The target is an MRG domain-containing protein from the Pentapetalae, a group of flowering plants, and the sequence shown may be just one domain of it. The site is a mostly helical surface with flanking loops, where nonpolar and aromatic side chains lie among charged ones.

Target sequence: MGWGTCVLRYPKPDAKVDKEEQKNNVAKGKKRKSDSGIEKDNFSAEKLVKIQIPSTLKKQLVDDWEYVTQQDKLVKLPRSPNVDDILTKYLEYRSKKDGMMTDSIGEILKGIRCYFDKALPVMLLYKKERQQYHDSVENDTSPSTIYGAEHLLRLFVKLPELLAYVNIEEETLTRMQQKLLDFLKFLQKNQSTFFLSAYDESRASEGKGKGKDD

The starting design is a 91-residue minibinder: QRRRLLEEEELLRIIQRDLGDYNLPYVIFLVKFFFPDLRFAIFSDKGPNAETRRLFNRQMDEILEEIEQLDDDEEGRRMKKDLKEFMKELR

A model of the two together, with the target as the first chain:
């Protein structure tokens, strides 16, 4: 049983989907700035940044960063539970908690899984993890079957940047923030089960690469 | 640890910076490509209105311009091609 294939969906803007719009409030000309490496302040990014990542998960993110970038340690792959397992457990948790599961939760989780699979190799890895990714994930393998909570949590750090390029209505953003926060609290509730307490040096492929060509 | 010397929010910004931004236009493509699925699950009753579609299209135009400035490593070239093909279908 799996989450299915991440199917690309193309919303063709067909015909009049919306009523004609007479008044166009000018798009906010939030001017780009080249100061802290971010080009502009986007409305969606600022609103999404207000999603509070629970403090123990913030600590996990910092420890994760230190292990990988400062201590040259990596998560041992494949992880168990992997991202697919975690999403399945969350769906079961919501089914029991709500007494009745709604399709919207399942669709959100499919979306999260799809985002994770596409985002992992391009924005959820530190440089020191890229060789491990190439050694561990074959072309047709979903990263969500290899990686676990450590990398999934990183998605929530990048999410404001991802959503800055989509103008989302405030009501929709608020509902999405609430659902994402609920998922983060679930990760926190299961933090000791889902996250490794320490990374180690057991990087078999990395060990083969040391001093090989240099 | 340096966490005591930095606020948690500053450390999160450092983490966000240090996680790969190698293919920002591809990341933007992922967000905009999957946006309808996320909105459909959340909106329940309505698709995007005309203003949202115009903003989406404008943002995609801006992303296309930024994509042309990407470095030409193999991954970047593949992503440029895939994104251009996808965007032709959205327009």
């Amino acid at each position: 049983m799996g989450w299915g294939t991440c199917v690309l969906r193309y919303p063709k803007p067909d015909a009049k989907v919306d009523k004609e719009e007479q008044k166009n409030n000018v798009a906010k000309g939030k001017k780009r700035k080249s100061d802290s490496g971010i080009e502009k302040d986007n409305f969606s990014a600022e609103k999404l940044v207000k999603i509070q990542i629970p403090s123990t998960l913030k600590k996990q993110l910092v420890d994760d960063w230190e292990y990988v970038t400062q201590q040259d340690k990596l998560v041992k792959l494949p992880r168990s539970p992997n991202v697919d397992d975690i999403l399945t457990k969350y769906l079961e948790y919501r089914s029991k908690k709500d007494g009745m599961m709604t399709d919207s939760i399942g669709e959100i989780l499919k979306g999260i899984r799809c985002y994770f699979d596409k985002a992992l190799p391009v924005m959820l890895l530190y440089k020191k993890e890229r060789q491990q990714y190439h050694d561990s994930v074959e072309n047709d393998t979903s990263p969500s079957t290899i990686y676990g909570a450590e990398h999934l949590l990183r998605l929530f750090v990048k999410l404001p940047e991802l959503l800055a390029y989509v103008n989302i209505e405030e009501e929709t953003l608020t509902r999405m923030q609430q659902k994402l926060l609920d998922f983060l609290k679930f990760l926190q509730k299961n933090q000791s089960t889902f996250f490794l307490s320490a990374y180690d040096e057991s990087r078999a492929s990395e060990g083969k690469g040391k001093g090989k060509d240099d | 640890q340096r966490r005591r010397l930095l606020e948690e929010e500053e450390l999160l910004r450092i983490i966000q910076r240090d996680l790969g931004d190698y293919n920002l236009p591809y990341v933007i493509f992922l967000v905009k490509f999957f946006f309808p699925d996320l909105r459909f699950a959340i909106f329940s009753d309505k698709g995007p209105n005309a203003e949202t579609r115009r903003l989406f299209n404008r943002q995609m135009d801006e992303i296309l311009e930024e994509i042309e400035q990407l470095d030409d490593d193999e991954e970047g070239r593949r992503m440029k091609k895939d994104l251009k093909e996808f965007m032709k279908e959205l327009r």

All structures and binding effects here are computed predictions, not experimental findings. Each variant is made from the running best and compared with it.

## Binder position 20

Would the p.Gly20Val variant be preferred over the starting design? Yes, it is predicted to bind better. The start has no reliable pose, whereas Val20, in a binder loop, forms a backbone-to-backbone hydrogen bond with target Leu125. Glycine can make that bond too, so valine may help by restricting the loop's flexibility. This variant becomes the running best.

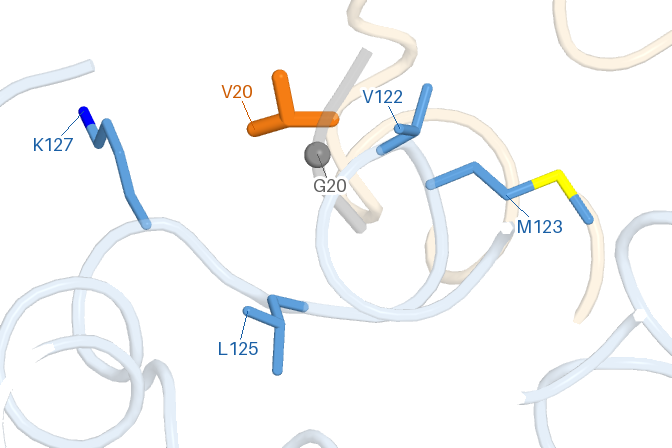
The p.Gly20Val swap beside target Val122, Met123, Leu125 and Lys127, with the old residue gray, the new one orange and the target's residues blue. These views use one predicted model apiece and draw its polar contacts as dashes; some don't hold up in repeat predictions, and the text doesn't count them.

## Binder position 42

Which direction does predicted binding move with p.Ile42Ala? Downward. Ile42, in helix 2, has no consistent target contact, and Ala42 only grazes target Ile108 and Lys179. The pose changes, and binder Leu24 and Leu30 leave target Tyr165 and Tyr115, though new packing appears elsewhere. The larger side chain may support the helix's placement indirectly. Ile42 stays.

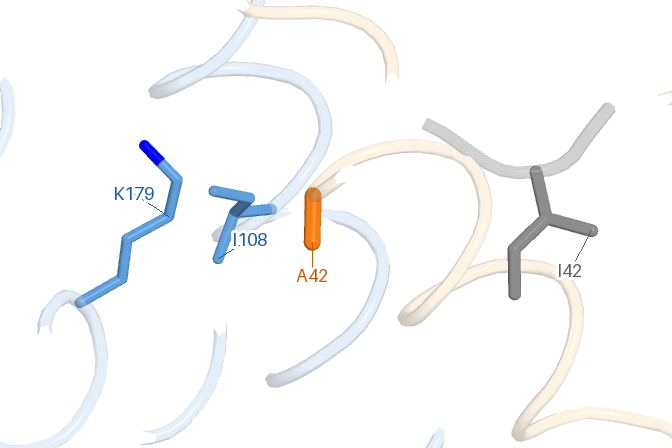
The p.Ile42Ala swap near target Ile108 and Lys179, with the old binder laid onto the new pose.

## Binder position 78

Does p.Arg78Met reduce the binder's predicted affinity? Yes, it does. In helix 4, Arg78 brushes target Lys118, Pro121 and Val122, while the uncharged Met78 brushes Arg130 and Gln131. The binder repositions, gaining contacts such as Asp18 on target Trp65 but losing others, including Phe34 on target Cys6. These mixed changes offer no clear explanation, and arginine is retained.

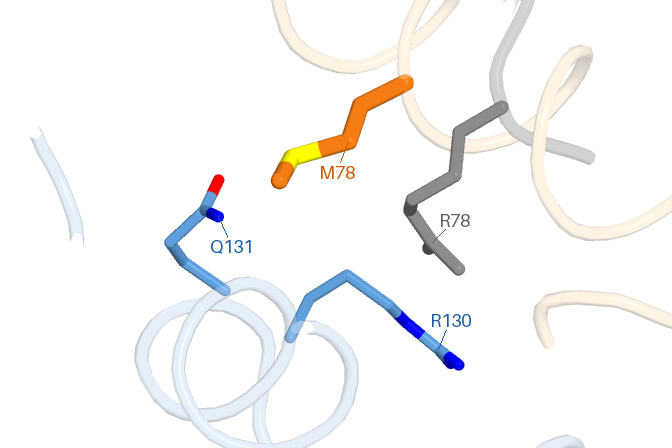
The p.Arg78Met swap near target Arg130 and Gln131, with the old binder laid onto the new pose.

## Binder position 16

How does p.Gln16Ser look for binding? Poor: modelled binding deteriorates, and no dependable pose remains. From helix 1, Gln16 packs against target Val157 and Glu161 and hydrogen-bonds to Glu161 and the Val157 backbone, while its own backbone bonds to target Lys158. Serine is polar too, but probably too short to span these partners. Gln16 is kept.

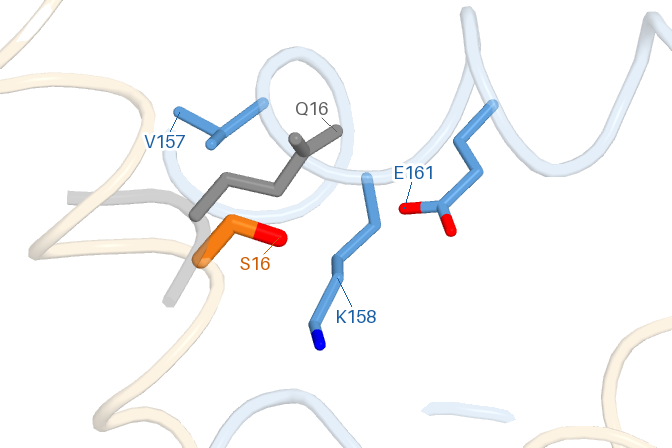
The p.Gln16Ser swap with target Val157, Lys158 and Glu161.

## Binder position 28

Would p.Ile28Phe be preferred for engaging the target? No, the running best is predicted to bind better. Both side chains rest against target Tyr165 from helix 2. With phenylalanine the pose moves, and despite some new contacts, binder Val20 loses its bond to target Leu125 and binder Leu30 leaves target Tyr115. The ring's bulk may displace the helix, so Ile28 remains.

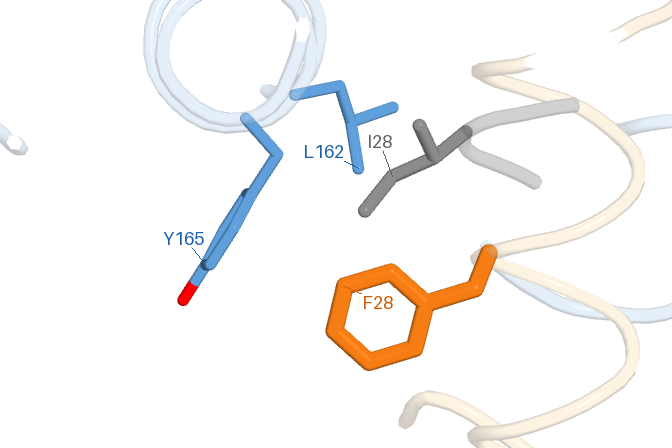
The p.Ile28Phe swap beside target Leu162 and Tyr165.

## Binder positions 30, 54 and 86

Which way does predicted binding move with p.Leu30Tyr/p.Arg54Lys/p.Phe86Leu? Sharply downward, leaving no reliable pose. Beforehand, Leu30 in helix 2 sits against target Tyr115, Lys118 and Ala119, Arg54 in helix 3 skims target Glu20, and Phe86 in helix 4 leans on target Lys118. Resizing both nonpolar neighbors of that lysine could spoil the fit, but no single swap can be blamed. None is kept.

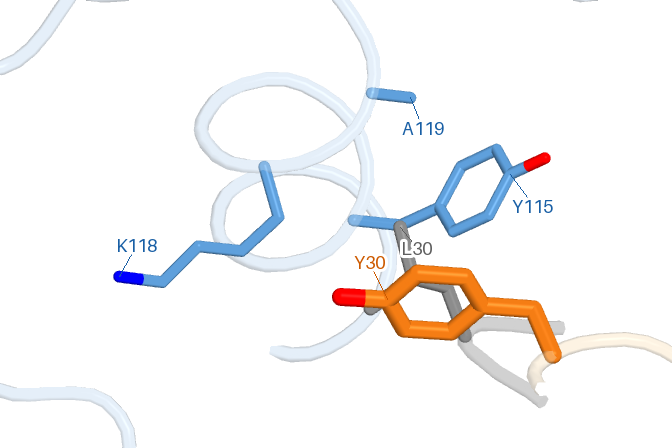
The p.Leu30Tyr swap near target Tyr115, Lys118 and Ala119, with the variant laid onto the earlier design's pose.

## Binder position 1

Does p.Gln1Gly reduce the expected affinity? No, it raises it. Neither residue, at the binder's N-terminal tip, keeps a stable contact with the target. The pose adjusts, with binder Leu38 leaving target Val166 and binder Arg39 leaving target Leu8. The contacts do not explain the gain. Gly1 joins Val20 in the running best.

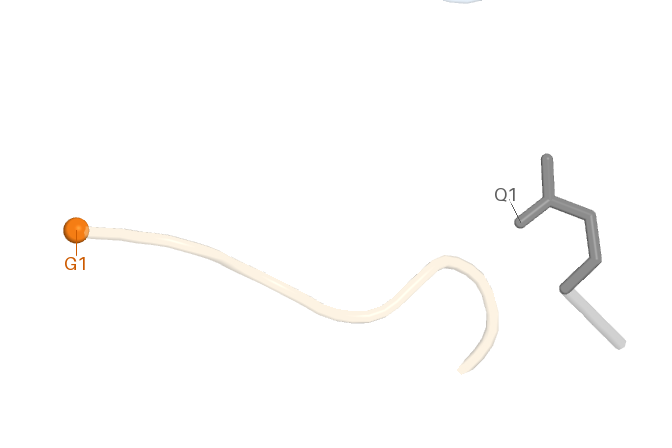
The p.Gln1Gly swap, with the old binder laid onto the new pose and no target residue close enough to draw.

## Binder positions 19, 27 and 82

How does p.Leu19Met/p.Val27Asp/p.Asp82Tyr look for binding? Very poor: predicted binding falls steeply. In the loop, Met19 keeps leucine's packing on target Leu124, Leu125, Tyr126, Arg154 and Lys158 and adds Val157, but loses the backbone hydrogen bond to Lys158. In helix 2, Val27 packs against target Met123 and Leu162, whereas Asp27 hardly reaches Leu162.

In helix 4, Tyr82 trades aspartate's salt bridge with target Lys118 for hydrogen bonding to the target backbone at Asp117 and Lys118, plus packing on Pro121 and Val122. The pose also shifts. Lost nonpolar packing and lost charge pairing are both plausible causes, and all three swaps are dropped.

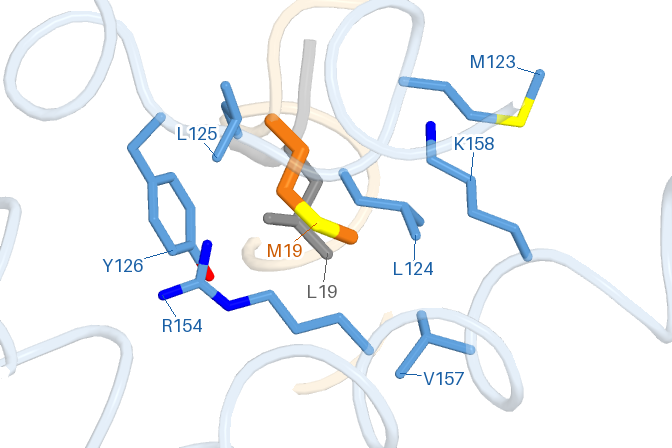
The p.Leu19Met swap among target Leu124, Leu125, Tyr126, Arg154, Val157 and Lys158.

## Binder position 79

Would p.Met79Asp be preferred over the running best? No, it is predicted to bind far worse, with no trustworthy pose. Met79 in helix 4 lies against target Val122. Aspartate is shorter and charged, so it probably cannot replace that nonpolar contact, and it might also unsettle the binder's fold. Methionine stays.

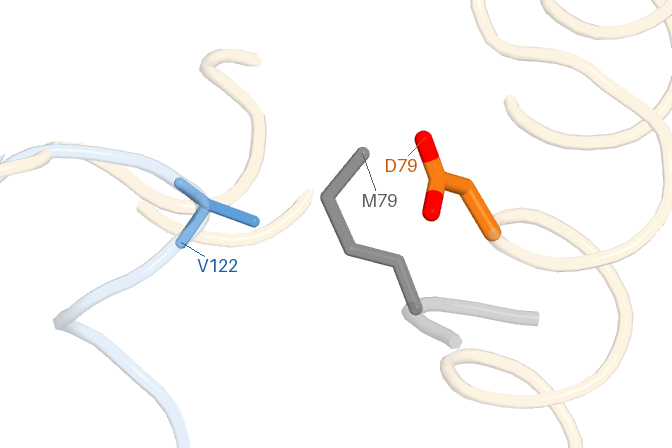
The p.Met79Asp swap near target Val122, with the variant laid onto the earlier design's pose.

## Binder position 31

Where does modelled binding go with p.Val31Ala? Steeply down. Val31 in helix 2 nestles against target Tyr115 and Leu162, while Ala31 makes only glancing contact with Tyr115 in an altered pose. Removing valine's branches likely leaves this hydrophobic spot underfilled. Val31 is retained.

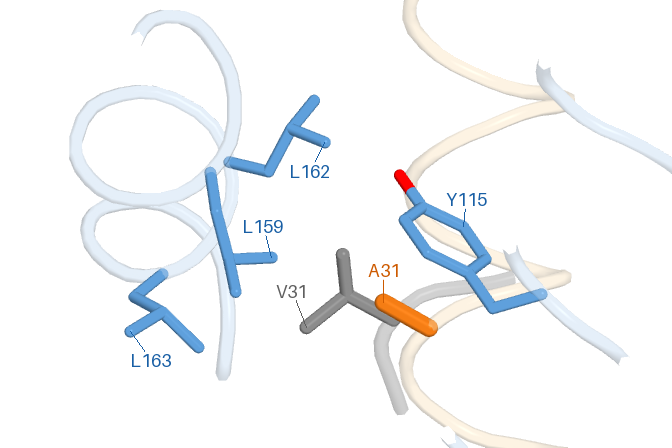
The p.Val31Ala swap facing target Tyr115, Leu159, Leu162 and Leu163.

## Binder position 27

Does p.Val27Asp on its own reduce predicted affinity? Yes, greatly. Val27 packs against target Met123 and Leu162, and its backbone hydrogen-bonds to target Tyr115. Asp27 lies against target Val122 and Met123 but loses both Leu162 and that bond. As the pose moves, binder Asp82 also loses its salt bridge to target Lys118.

Placing a carboxylate among nonpolar groups is probably costly. This swap could suffice to explain the earlier variant containing it, though that does not clear its companions. Valine stays.

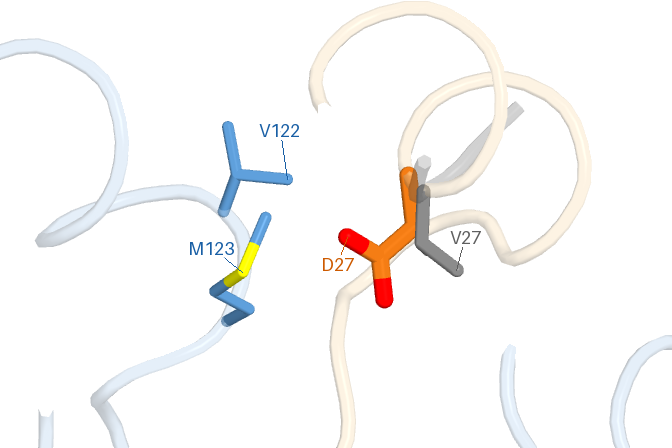
The p.Val27Asp swap beside target Val122 and Met123, with the old binder laid onto the new pose.

## Binder position 31 again

How does p.Val31Tyr look for binding? Very poor, with a large predicted drop. Tyr31 keeps valine's partners, target Tyr115 and Leu162, and also reaches Leu163 and Val166. However, the binder shifts and its Phe34 comes off target Tyr115. Together with the alanine result, this suggests a space suited to a modest nonpolar side chain, where wider contact need not mean better fit. Val31 remains.

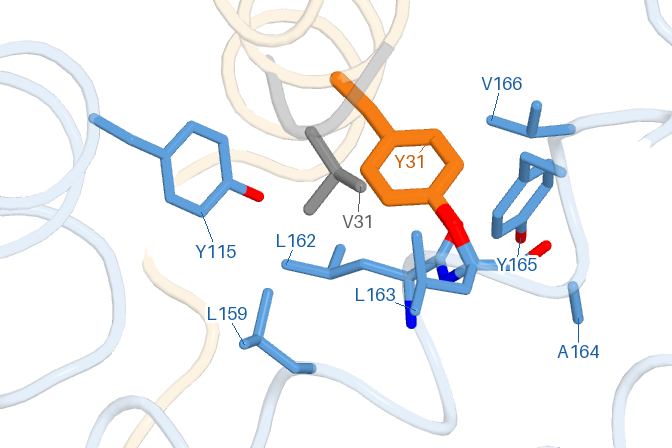
The p.Val31Tyr swap among target Tyr115, Leu162, Leu163 and Val166.

## Binder position 43

Would p.Phe43Ile engage the target better? No, the running best is predicted to bind much better. Phe43 in helix 2 only brushes target Tyr10, whereas Ile43 packs against target Thr172. In the changed pose, binder Val31 leaves target Tyr115, and the salt bridge from binder Asp82 to target Lys118 breaks. The cost may lie in these distant losses. Phenylalanine is kept.

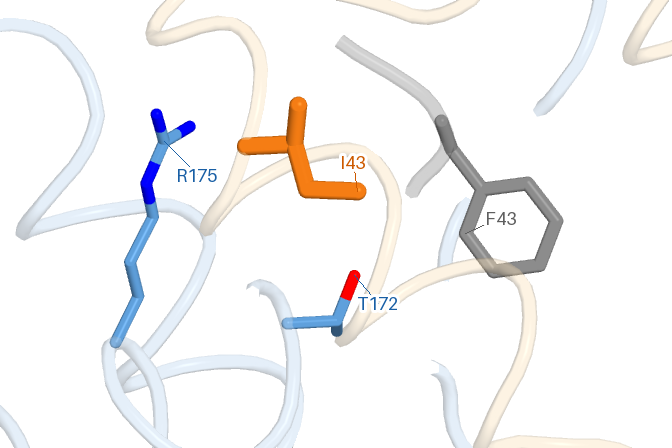
The p.Phe43Ile swap near target Thr172 and Arg175, with the old binder laid onto the new pose.

## Binder position 8

Which direction does predicted binding take with p.Glu8Tyr? Far downward. Glu8 in helix 1 lightly touches target Lys59, while Tyr8 packs against Lys59 and Val62 as the pose changes. The added packing does not explain the drop, though losing a negative charge near target lysines might. Glu8 stays.

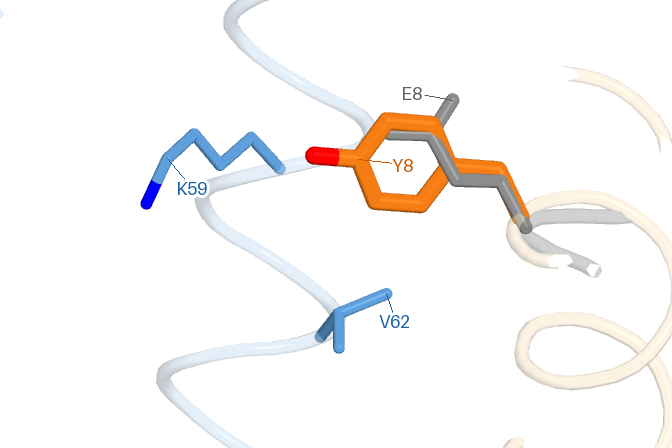
The p.Glu8Tyr swap beside target Lys59 and Val62.

## Binder positions 37, 41 and 45

Does p.Asp37Tyr/p.Ala41Val/p.Asp45Glu reduce the modelled affinity? No, it raises it. In helix 2, Asp37 packs against target Met176 and forms a salt bridge with Lys179; Tyr37 instead lies over target Gly111 and hydrogen-bonds to the side chain and backbone of Glu107. Ala41 skims target Ile168 and Thr172, while Val41 settles against Ser104, Glu107 and Ile108. In the following loop, Asp45 has no lasting contact, and Glu45 just reaches target Ser104, Arg175 and Lys179.

The pose shifts, bringing binder Phe35 onto target Val166 and Ile168 and breaking binder Val20's bond to target Leu125. Larger side chains may seat this end of the helix better, but their contributions cannot be separated. All three carry forward.

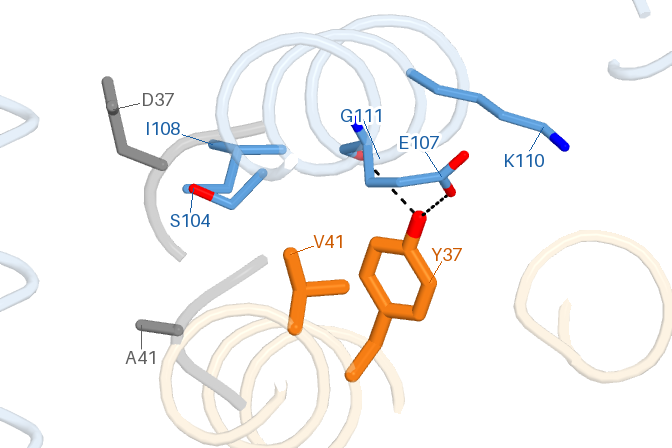
The p.Asp37Tyr/p.Ala41Val swaps beside target Ser104, Glu107, Ile108 and Gly111, with the old binder laid onto the new pose.

## Binder position 35

How does p.Phe35Leu look for binding? Promising: predicted binding improves. From helix 2, both residues pack against target Leu163, Val166, Ile168 and Met176, so the smaller, more flexible leucine may simply fit this nonpolar cluster better. Binder Tyr37 and Asp82 gain packing on target Glu107 and Lys118, while binder Leu12 and Val31 leave target Leu61 and Val166. Leu35 is kept.

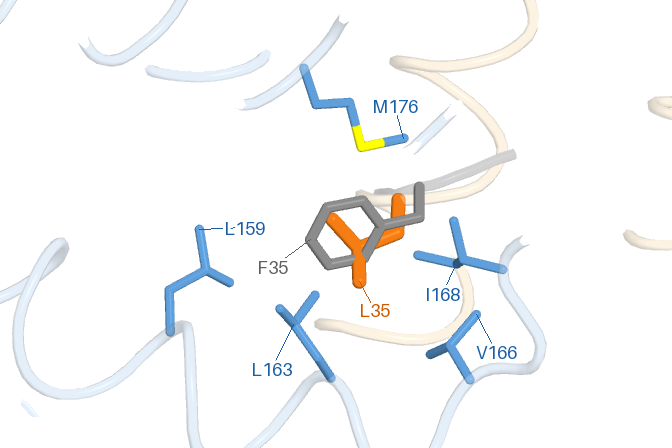
The p.Phe35Leu swap among target Leu159, Leu163, Val166, Ile168 and Met176.

## The overall best and what the target wants

The overall best is p.Gln1Gly/p.Gly20Val/p.Phe35Leu/p.Asp37Tyr/p.Ala41Val/p.Asp45Glu, which has a confidently modelled interface and is predicted to bind far better than the start.

Final sequence: GRRRLLEEEELLRIIQRDLVDYNLPYVIFLVKFFLPYLRFVIFSEKGPNAETRRLFNRQMDEILEEIEQLDDDEEGRRMKKDLKEFMKELR

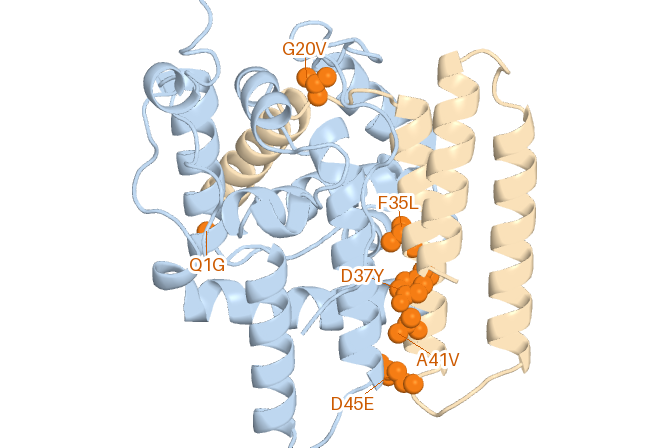
The whole final complex, with the target pale blue, the binder pale orange and side chains that differ from the start as orange spheres.

The predictions favor a well-fitted nonpolar face on binder helix 2. Val27, Leu30, Val31 and Phe34 cover the target surface around Tyr115, Met123 and Leu162, Ile28 meets target Tyr165, and Leu35 fills the cluster around target Ile168. Further along, Tyr37 and Val41 meet target Glu107, while Ile42 and Phe43 rest against target Arg175. On the other side, binder Ile15 and Leu19 pack around target Trp65 and Tyr126, respectively.

Around this core, the models favor a long polar side chain at binder position 16, reaching the target's Val157 backbone. Acidic binder residues pair with basic target ones: Glu8 with Lys58, Asp21 with Lys158, Glu45 with Arg175 and Lys179, and Asp82 with Lys118. Binder Val20 and Gly1 are also favored, though neither makes a steady contact in the final model.

The predictions argue against aspartate at binder positions 27 and 79, against shortening 16, 31 or 42, and against aromatic rings at 8, 28 or 31. They also prefer arginine to methionine at 78 and phenylalanine to isoleucine at 43. Overall, they favor side chains of matching size and chemistry over those that merely touch more of the target.